# Binding TraK along a strand edge lined with charges

An exposed β-strand offers a binder a row of backbone hydrogen bonds, but water can make those bonds too, so the surrounding side chains also have to fit. On TraK, an IncF plasmid conjugative transfer pilus assembly protein from Klebsiella, the surroundings are chemically mixed. A helix with both greasy residues and arginines runs along one side of the strand, while acidic residues and a tryptophan lie on the other.

Here a 63-residue minibinder is fitted to that surface through swaps chosen by a script. Each variant is built on the best design so far, called the template, and compared with it. Nothing is measured at the bench: the structures and all effects on binding are a model's predictions.

Target sequence: MRAQAGQFSWSASWRVPPVRQKAREESNPYESLLVSLNRAVRRGSVPDEYQSVPVTSEVLQVPAGLRATADRVWVGHHLKVVRYSLDNVSLSPRMVRESDFWQPGTRAVMFSTPAGLLTAGGRMQIWVTTSDEGVKR

Starting binder: MKEELLELLKEDRFSFAIPDEKEEKSFKEKFGEEIAEATIKEEKNPNGEIVKFLRVSGFSFAN

Modelled complex:
């Protein structure tokens, strides 16, 4: 009955009710999506509703002494995962942190090693998940 | 989802954008003691911007 809603809330308040809270009490849809996605790509699988596409020009800014080369890309509706081979091309060990690879739109970073240590001449893999819709952040 | 996360944490390190303590507590409550630590971090990225994320690191196991 209330017609005043015309100027409000584009996508957020008017059409978007909160998700069914009871069903979500045991899992956060956001967390579950990111974990499920990253587990699938970790194993080389293509998740439902995703497509493995050729690498084109994905570039990742990395700290000095490191080199990242994209070698796999998975694209879905809202998220994209790129796997990089990260090489330490310096002569000394390097520690890496997730924030070293965090850019606007980044939603998750996964390292193939728990310590984040990359020995001289060493190589690791990282998976960077980004969102096309939230790049402003 | 708990089983999938624990598998990642055995060999991998995983972080995602969940920026507050309320979400961290909710996460710990859902996944219990197998997660050794989940902490909110604020760090500068290479552009000097402060980024806030949840680092999930370490883990306990059934052994």
């Amino acid at each position: 009955m209330r017609a005043q809603a015309g100027q409000f809330s584009w996508s957020a308040s008017w059409r978007v009710p909160p998700v069914r809270q009871k069903a979500r009490e045991e899992s956060n849809p956001y967390e579950s999506l990111l974990v499920s996605l990253n587990r699938a790509v970790r194993r080389g699988s293509v998740p439902d509703e995703y497509q493995s596409v050729p690498v084109t020009s994905e570039v990742l800014q990395v700290p000095a002494g490191l080199r990242a080369t994209a070698d796999r890309v998975w694209v879905g509706h809202h998220l994209k995962v790129v796997r990089y081979s990260l090489d330490n091309v310096s002569l000394s060990p390097r520690m890496v942190r997730e924030s070293d690879f965090w850019q606007p739109g980044t939603r998750a970073v996964m390292f193939s090693t728990p310590a984040g240590l990359l020995t001289a001449g060493g190589r690791m893999q990282i998976w960077v998940t980004t969102s096309d819709e939230g790049v402003k952040r | 989802m708990k089983e999938e996360l624990l598998e990642l944490l055995k060999e991998d390190r995983f972080s995602f954008a969940i920026p507050d303590e309320k979400e961290e507590k909710s996460f710990k409550e859902k996944f219990g003691e197998e997660i050794a630590e989940a902490t909110i971090k604020e760090e500068k990225n290479p552009n000097g911007e402060i980024v806030k994320f949840l680092r999930v690191s370490g883990f306990s196991f059934a052994n």

At the start, the binder's first strand pairs with TraK's backbone at R107, V109 and F111. Its first helix lies against the arginine-bearing helix of the target, and its second and third strands cover the acidic side.

## The paired strand and the helix beside it

F14M, in the binder's first strand, is predicted to be harmful. The original phenylalanine nestles among TraK's L34, V35, N38, A108 and M110, and with methionine the model cannot place the binder reliably. Methionine is hydrophobic too, but its flexible, unbranched chain may define this surface less well than a ring.

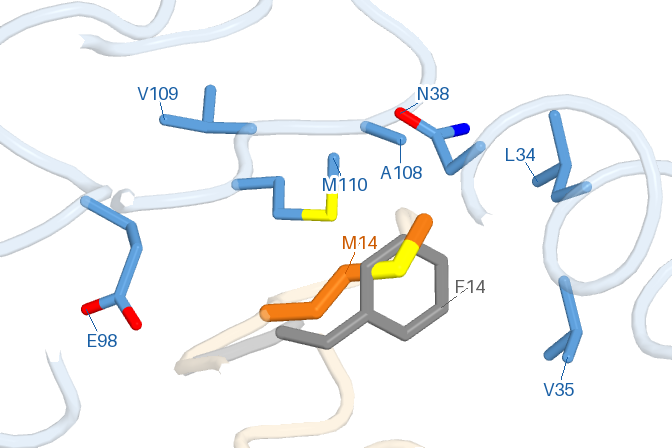
F14M beside TraK's L34, V35, N38, A108 and M110, with the old side chain in gray, the new one in orange and target residues in blue. Each close-up shows one of several predicted models, with close polar atoms joined by dashes; the discussion ignores those that don't recur across predictions.

Combining E11Y in the first helix, R13G in the first strand and E43W in the second gives a poorer predicted binder. In the template, E11 and R13 form salt bridges with TraK's R42 and E98 respectively, and E43 hydrogen-bonds to TraK's S99. The variant has no dependable docking arrangement. Neither salt bridge can survive these swaps, and glycine tends to loosen strands, but the blame cannot be divided.

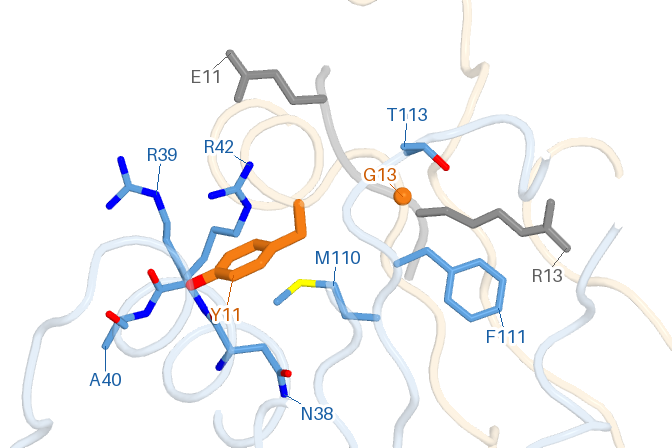
R13G and E11Y, with the variant laid onto the earlier design's pose, near TraK's R39, R42, M110 and F111.

R13N alone is also predicted to be harmful. Besides pairing with TraK's E98, the arginine lies against F111 and P114 and hydrogen-bonds to the backbone of P114 and A115. Asparagine, short and neutral, probably cannot span these partners, and the binder's placement becomes uncertain.

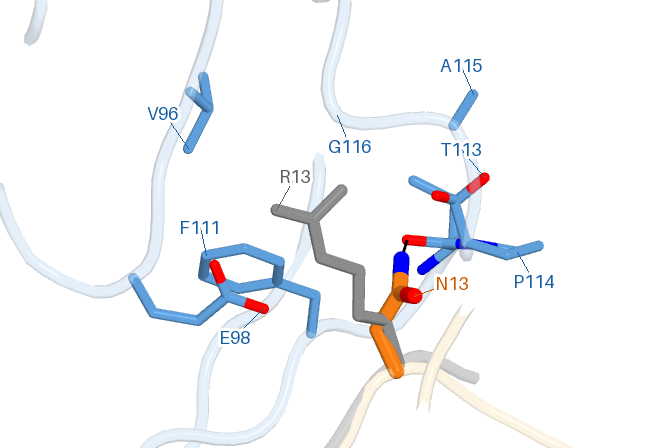
R13N among TraK's E98, F111, P114 and A115.

In the first helix, E7Q makes a poorer predicted binder. The glutamate only grazes TraK's R39, yet without it the model settles on no clear complex. So faint a contact hardly explains the result, though longer-range attraction to the target's arginines could matter.

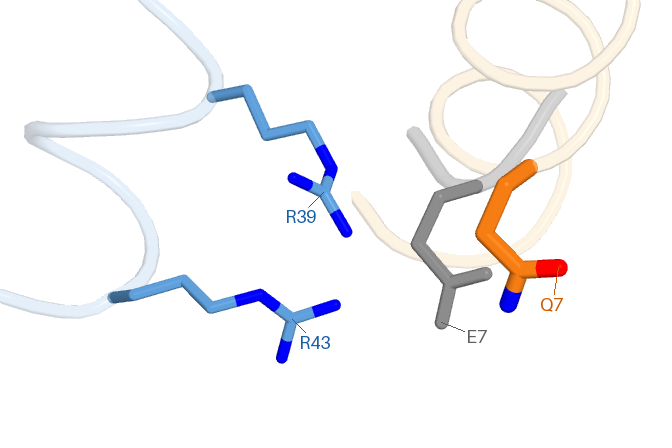
E7Q near TraK's R39 and R43, with the variant superimposed on the earlier design's pose.

## The loops at the rim

D12N, in the loop leading into the first strand, is predicted to be very helpful. The aspartate rests against TraK's R42 and M110 and forms a salt bridge with the arginine. Asparagine keeps both neighbors and makes a hydrogen bond to R42 instead. Elsewhere, binder V51 gains contact with target S99, and binder L8 loses target R39.

A plausible reading is that a charge is costly to strip of water beside a methionine, while a neutral amide of the same size engages the arginine more cheaply. This variant becomes the template.

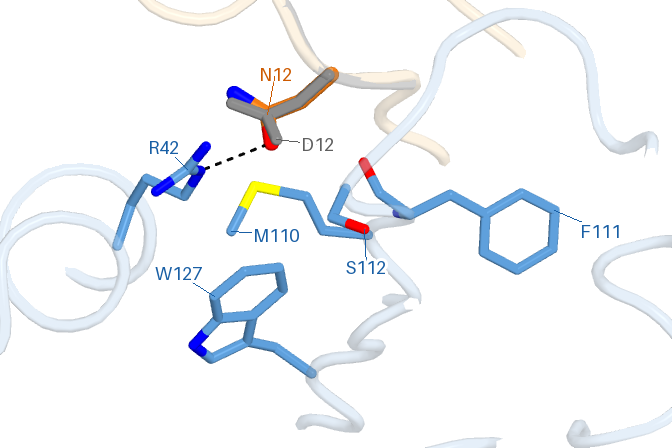
D12N with TraK's R42, M110, S112 and W127.

Across the interface, in the loop after the second strand, P46H yields a poorer predicted binder. Proline touches TraK's D100, whereas histidine also hydrogen-bonds to it and reaches the target's V62 and P63. However, neighboring binder N45 loses its hydrogen bond to the backbone of target W102. Proline's stiffness may hold this loop in a shape worth more than the added contacts.

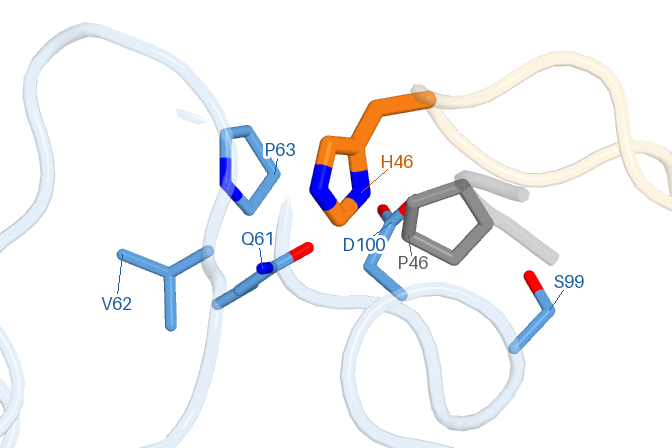
P46H next to TraK's V62, P63 and D100.

## The sheet over the acidic patch

The trio of M1Q at the N-terminus, E11R in the first helix and F53L in the third strand is predicted to be very harmful. In the template, M1 touches TraK's S32 and V35, E11 pairs with its R42, and F53 covers its E98, S99 and W102. The variant cannot be docked with confidence. An arginine facing another arginine is one suspect and the missing ring another, but neither is tested separately here.

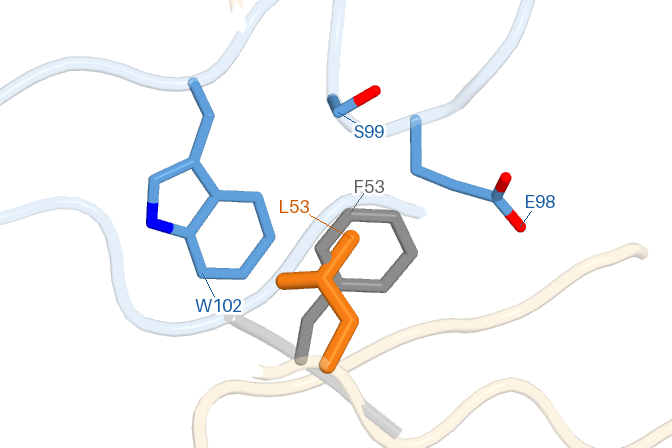
F53L facing TraK's E98, S99 and W102.

F53K by itself produces a far poorer predicted binder. Lysine might look like a natural partner for TraK's E98, but no reliable complex emerges. The phenylalanine probably supplies a broad, flat surface against E98, S99 and W102 of the target that a slender, charged chain cannot replace.

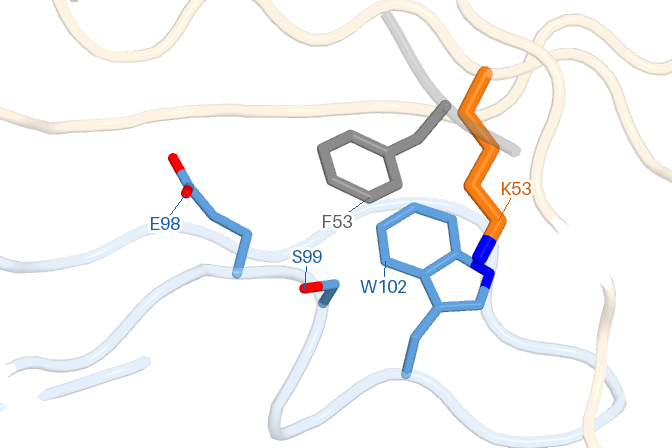
F53K beside TraK's E98, S99 and W102.

Back on the first strand, R13W is predicted to be strongly harmful. Tryptophan keeps the backbone pairing with TraK's F111, adds one with T113, lies against P114 and A115, and even hydrogen-bonds to E98. The salt bridge is gone, though, and binder F27 and V51 lose their respective contacts with target E31 and S99. The extra bulk seems a poor trade for the positive charge.

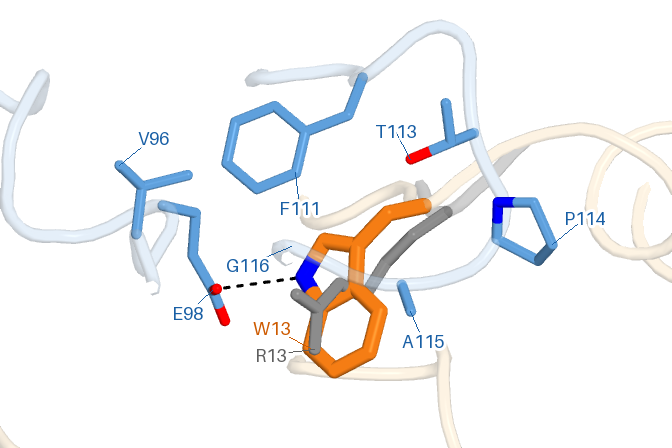
R13W surrounded by TraK's E98, F111, T113, P114 and A115.

## The helical flank and the binder's periphery

F16Y, farther along the first strand, gives a poorer predicted binder. Phenylalanine sits against TraK's E31, L34 and A108. Tyrosine retains them all, touches the target's Y30 and hydrogen-bonds to its E31. The contacts alone do not explain the decline, though the new bond may fail to repay the cost of taking a hydroxyl out of water.

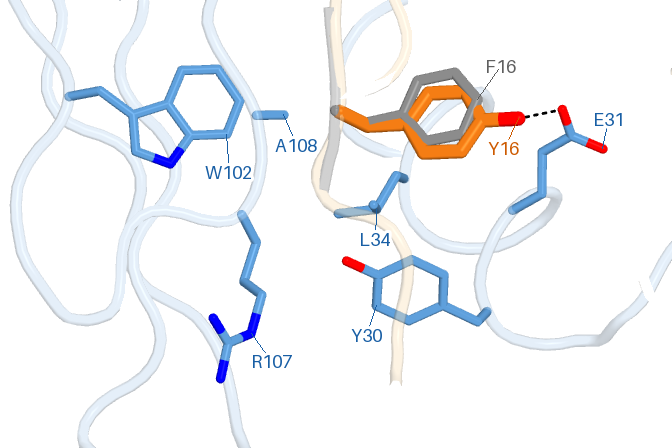
F16Y with TraK's Y30, E31, L34 and A108.

At the binder's C-terminus, N63V is predicted to be harmful. Neither residue makes lasting contact with TraK, so the interface offers no explanation.

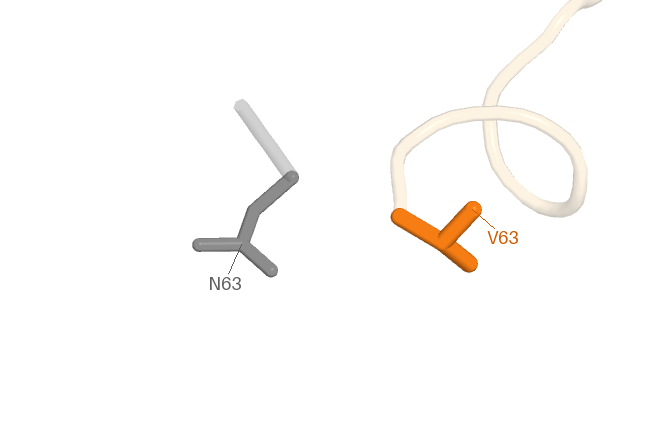
N63V, with the old binder laid onto the new pose and no target residue near enough to draw.

A poorer predicted binder also results from F27L in the second helix. Both side chains touch TraK's E31, while farther away binder E43 loses contact with target R97. Leucine may fill the space less completely than the ring, but the local contacts show no clear cause.

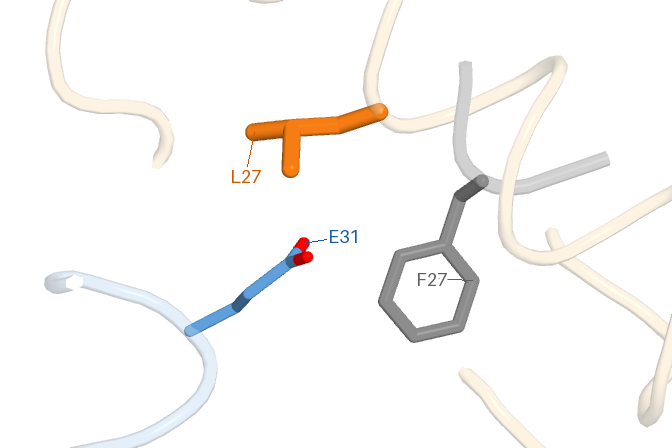
F27L next to TraK's E31.

Together, F14I in the first strand, P19E in the following loop and E29K in the second helix are predicted to be helpful. Isoleucine keeps only TraK's N38 and M110 from the ring's former neighbors. The binder repositions, and its F16 gives up target A108 and picks up V35. The new E19 forms a salt bridge with TraK's R107, where proline had no regular partner, and position 29 has no consistent contact before or after.

A stiff, branched isoleucine might suit the strand in a way methionine does not, or the gain might come from the other swaps. None can be credited individually, and all three enter the template.

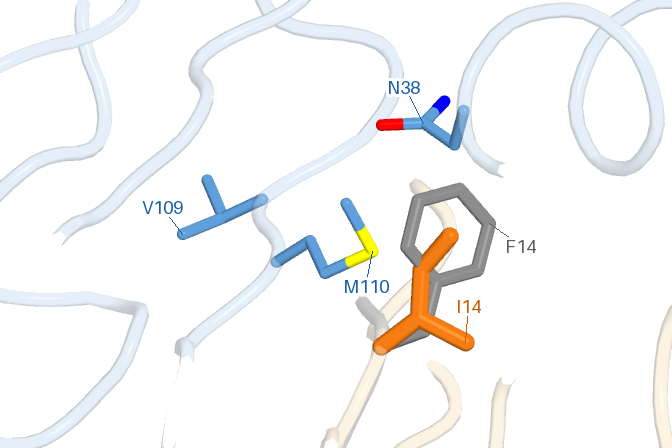
F14I near TraK's N38, V109 and M110, with the old binder laid onto the new pose.

## The entrance to the first strand

On this template, R13F is predicted to be harmful. Phenylalanine preserves the backbone pairing with TraK's F111 and the contact with P114, but it forfeits the salt bridge to E98 and the hydrogen bond to P114's backbone. The binder also moves, and its N45 lets go of the backbone of target W102. As with tryptophan, a ring appears to reproduce arginine's packing without its charge pairing.

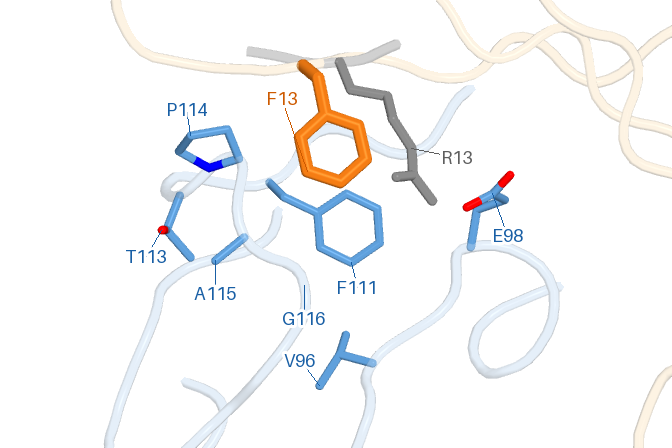
R13F among TraK's E98, F111, T113 and P114.

One position earlier, in the loop, N12I makes a poorer predicted binder. Isoleucine still touches TraK's R42 and M110 and extends to F111 and S112, but its side chain cannot hydrogen-bond to the arginine. As the binder resettles, its M1, E4 and L8 lose links to target S32, S36 and N38 respectively. The added greasy surface apparently does not cover these losses.

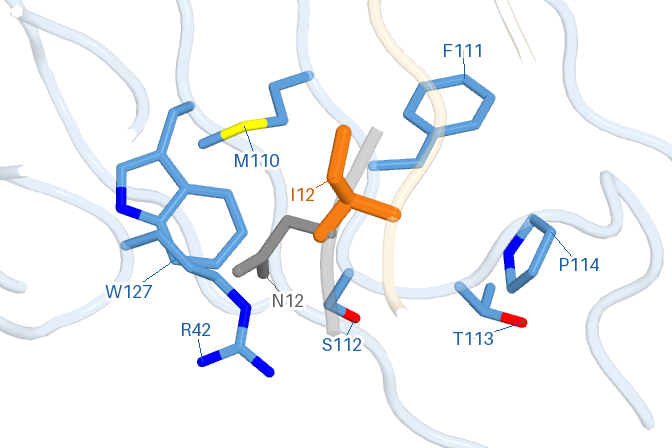
N12I beside TraK's R42, M110, F111 and S112.

E4K in the first helix, R13N in the first strand and F53Y in the third add up to a far poorer predicted binder. The template's E4 hydrogen-bonds to TraK's S36 and forms a salt bridge with its R39, whereas lysine finds no lasting partner. Binder N13 holds on to target F111 but has no bridge to E98, and Y53 stays against target E98 and W102 while adding S99. The binder sits differently overall. The lost charge pairs are a likely cause, in keeping with the earlier result for R13N, but tyrosine's own effect is unknown.

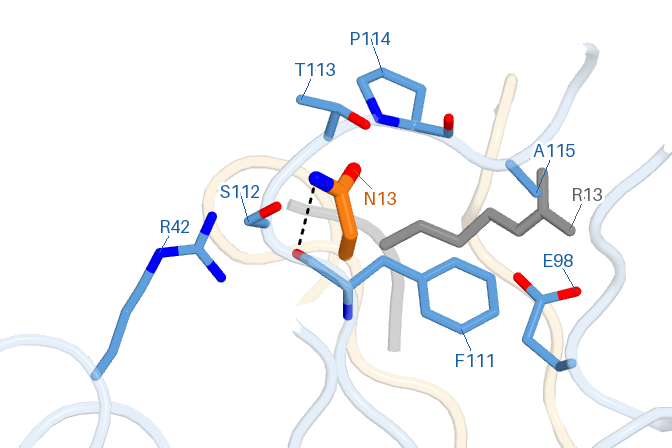
R13N with TraK's R42, E98, F111 and P114.

N12T is predicted to be harmful as well. Threonine remains against TraK's R42 and M110, but the hydrogen bond to the arginine disappears and the binder's position changes. Polarity alone seems insufficient in this loop. Of the residues tried here, only asparagine is both neutral and hydrogen-bonded to the target's R42.

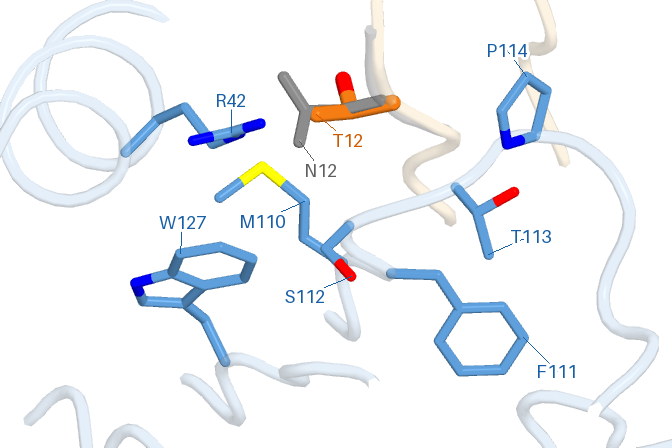
N12T near TraK's R42, M110, F111 and S112.

## The outer strands and the first helix

I40V, in the second strand, gives a better predicted binder. Neither side chain touches TraK consistently. The binder adjusts its position, and the salt bridge from its E19 to target R107 is lost, which suggests that this pair is dispensable. The contacts do not account for the gain, although trimming one carbon could alter how the binder packs internally. The swap joins the template.

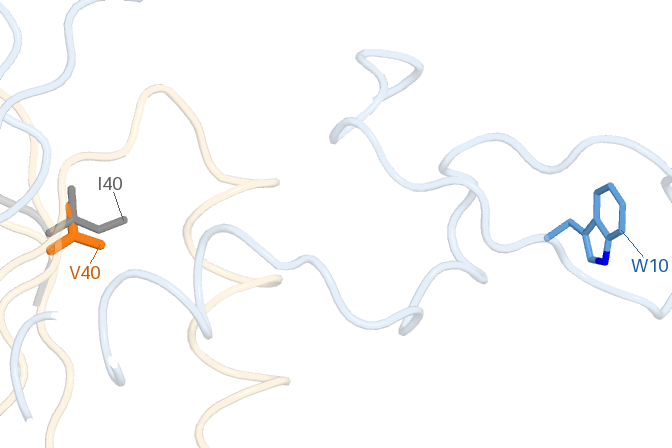
I40V with TraK's W10.

The combination of E11R in the first helix, I14V in the first strand and F53D in the third is predicted to be severely harmful. In the template, these positions respectively pair with TraK's R42, rest against its N38 and M110, and cover its E98, S99 and W102. The model finds no trustworthy placement for the variant. Like charges would now face both R42 and E98 on the target, and valine offers less packing surface, so any of the three could contribute.

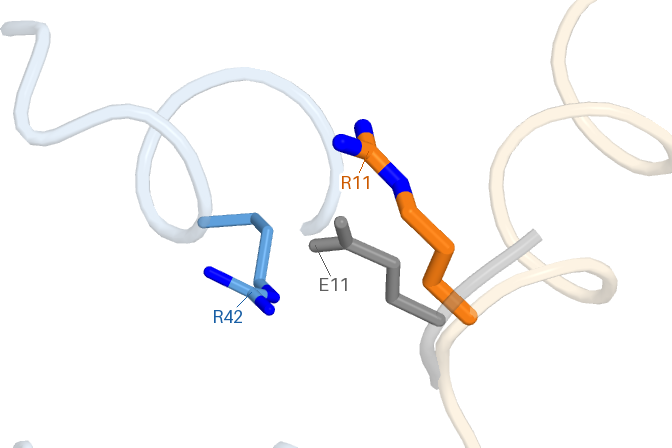
E11R opposite TraK's R42.

## The whole interface

The best design carries D12N, F14I, P19E, E29K and I40V. It is a far better predicted binder than the starting design, and its interface is modelled with confidence.

Final binder: MKEELLELLKENRISFAIEDEKEEKSFKKKFGEEIAEATVKEEKNPNGEIVKFLRVSGFSFAN

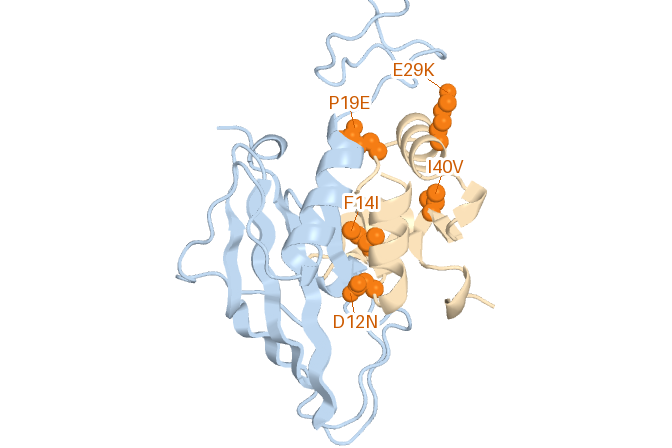
The final complex, with TraK in pale blue, the binder in pale orange and side chains that differ from the start as orange spheres.

The predictions favor a binder whose positions 13, 15 and 17 pair backbone to backbone with TraK's F111, V109 and R107. The clearest side-chain preferences lie at the entrance to that strand. Position 13 does best with arginine, which reaches the target's E98 while lying along its F111 and P114. Position 12 does best with asparagine, a neutral hydrogen-bond partner for the target's R42 beside M110.

Hydrophobic side chains support the strand on both sides. The favored design has isoleucine at 14 against TraK's N38 and M110, and phenylalanines at 16 against its L34 and V35, at 27 against its E31, and at 53 over its E98 and W102. Proline is preferred to histidine in the loop at 46. Along the first helix, glutamates at 4, 7 and 11 complement the target's R39, R42 and R43, although only position 7 is tested alone.

The predictions argue against placing positive charges opposite those arginines, putting a charge at 53, or exchanging the arginine at 13 for a short side chain or a ring. They also caution against judging a swap by the contacts it adds: histidine at 46, tryptophan at 13, tyrosine at 16 and isoleucine at 12 all pack against more of TraK, and each makes a poorer predicted binder.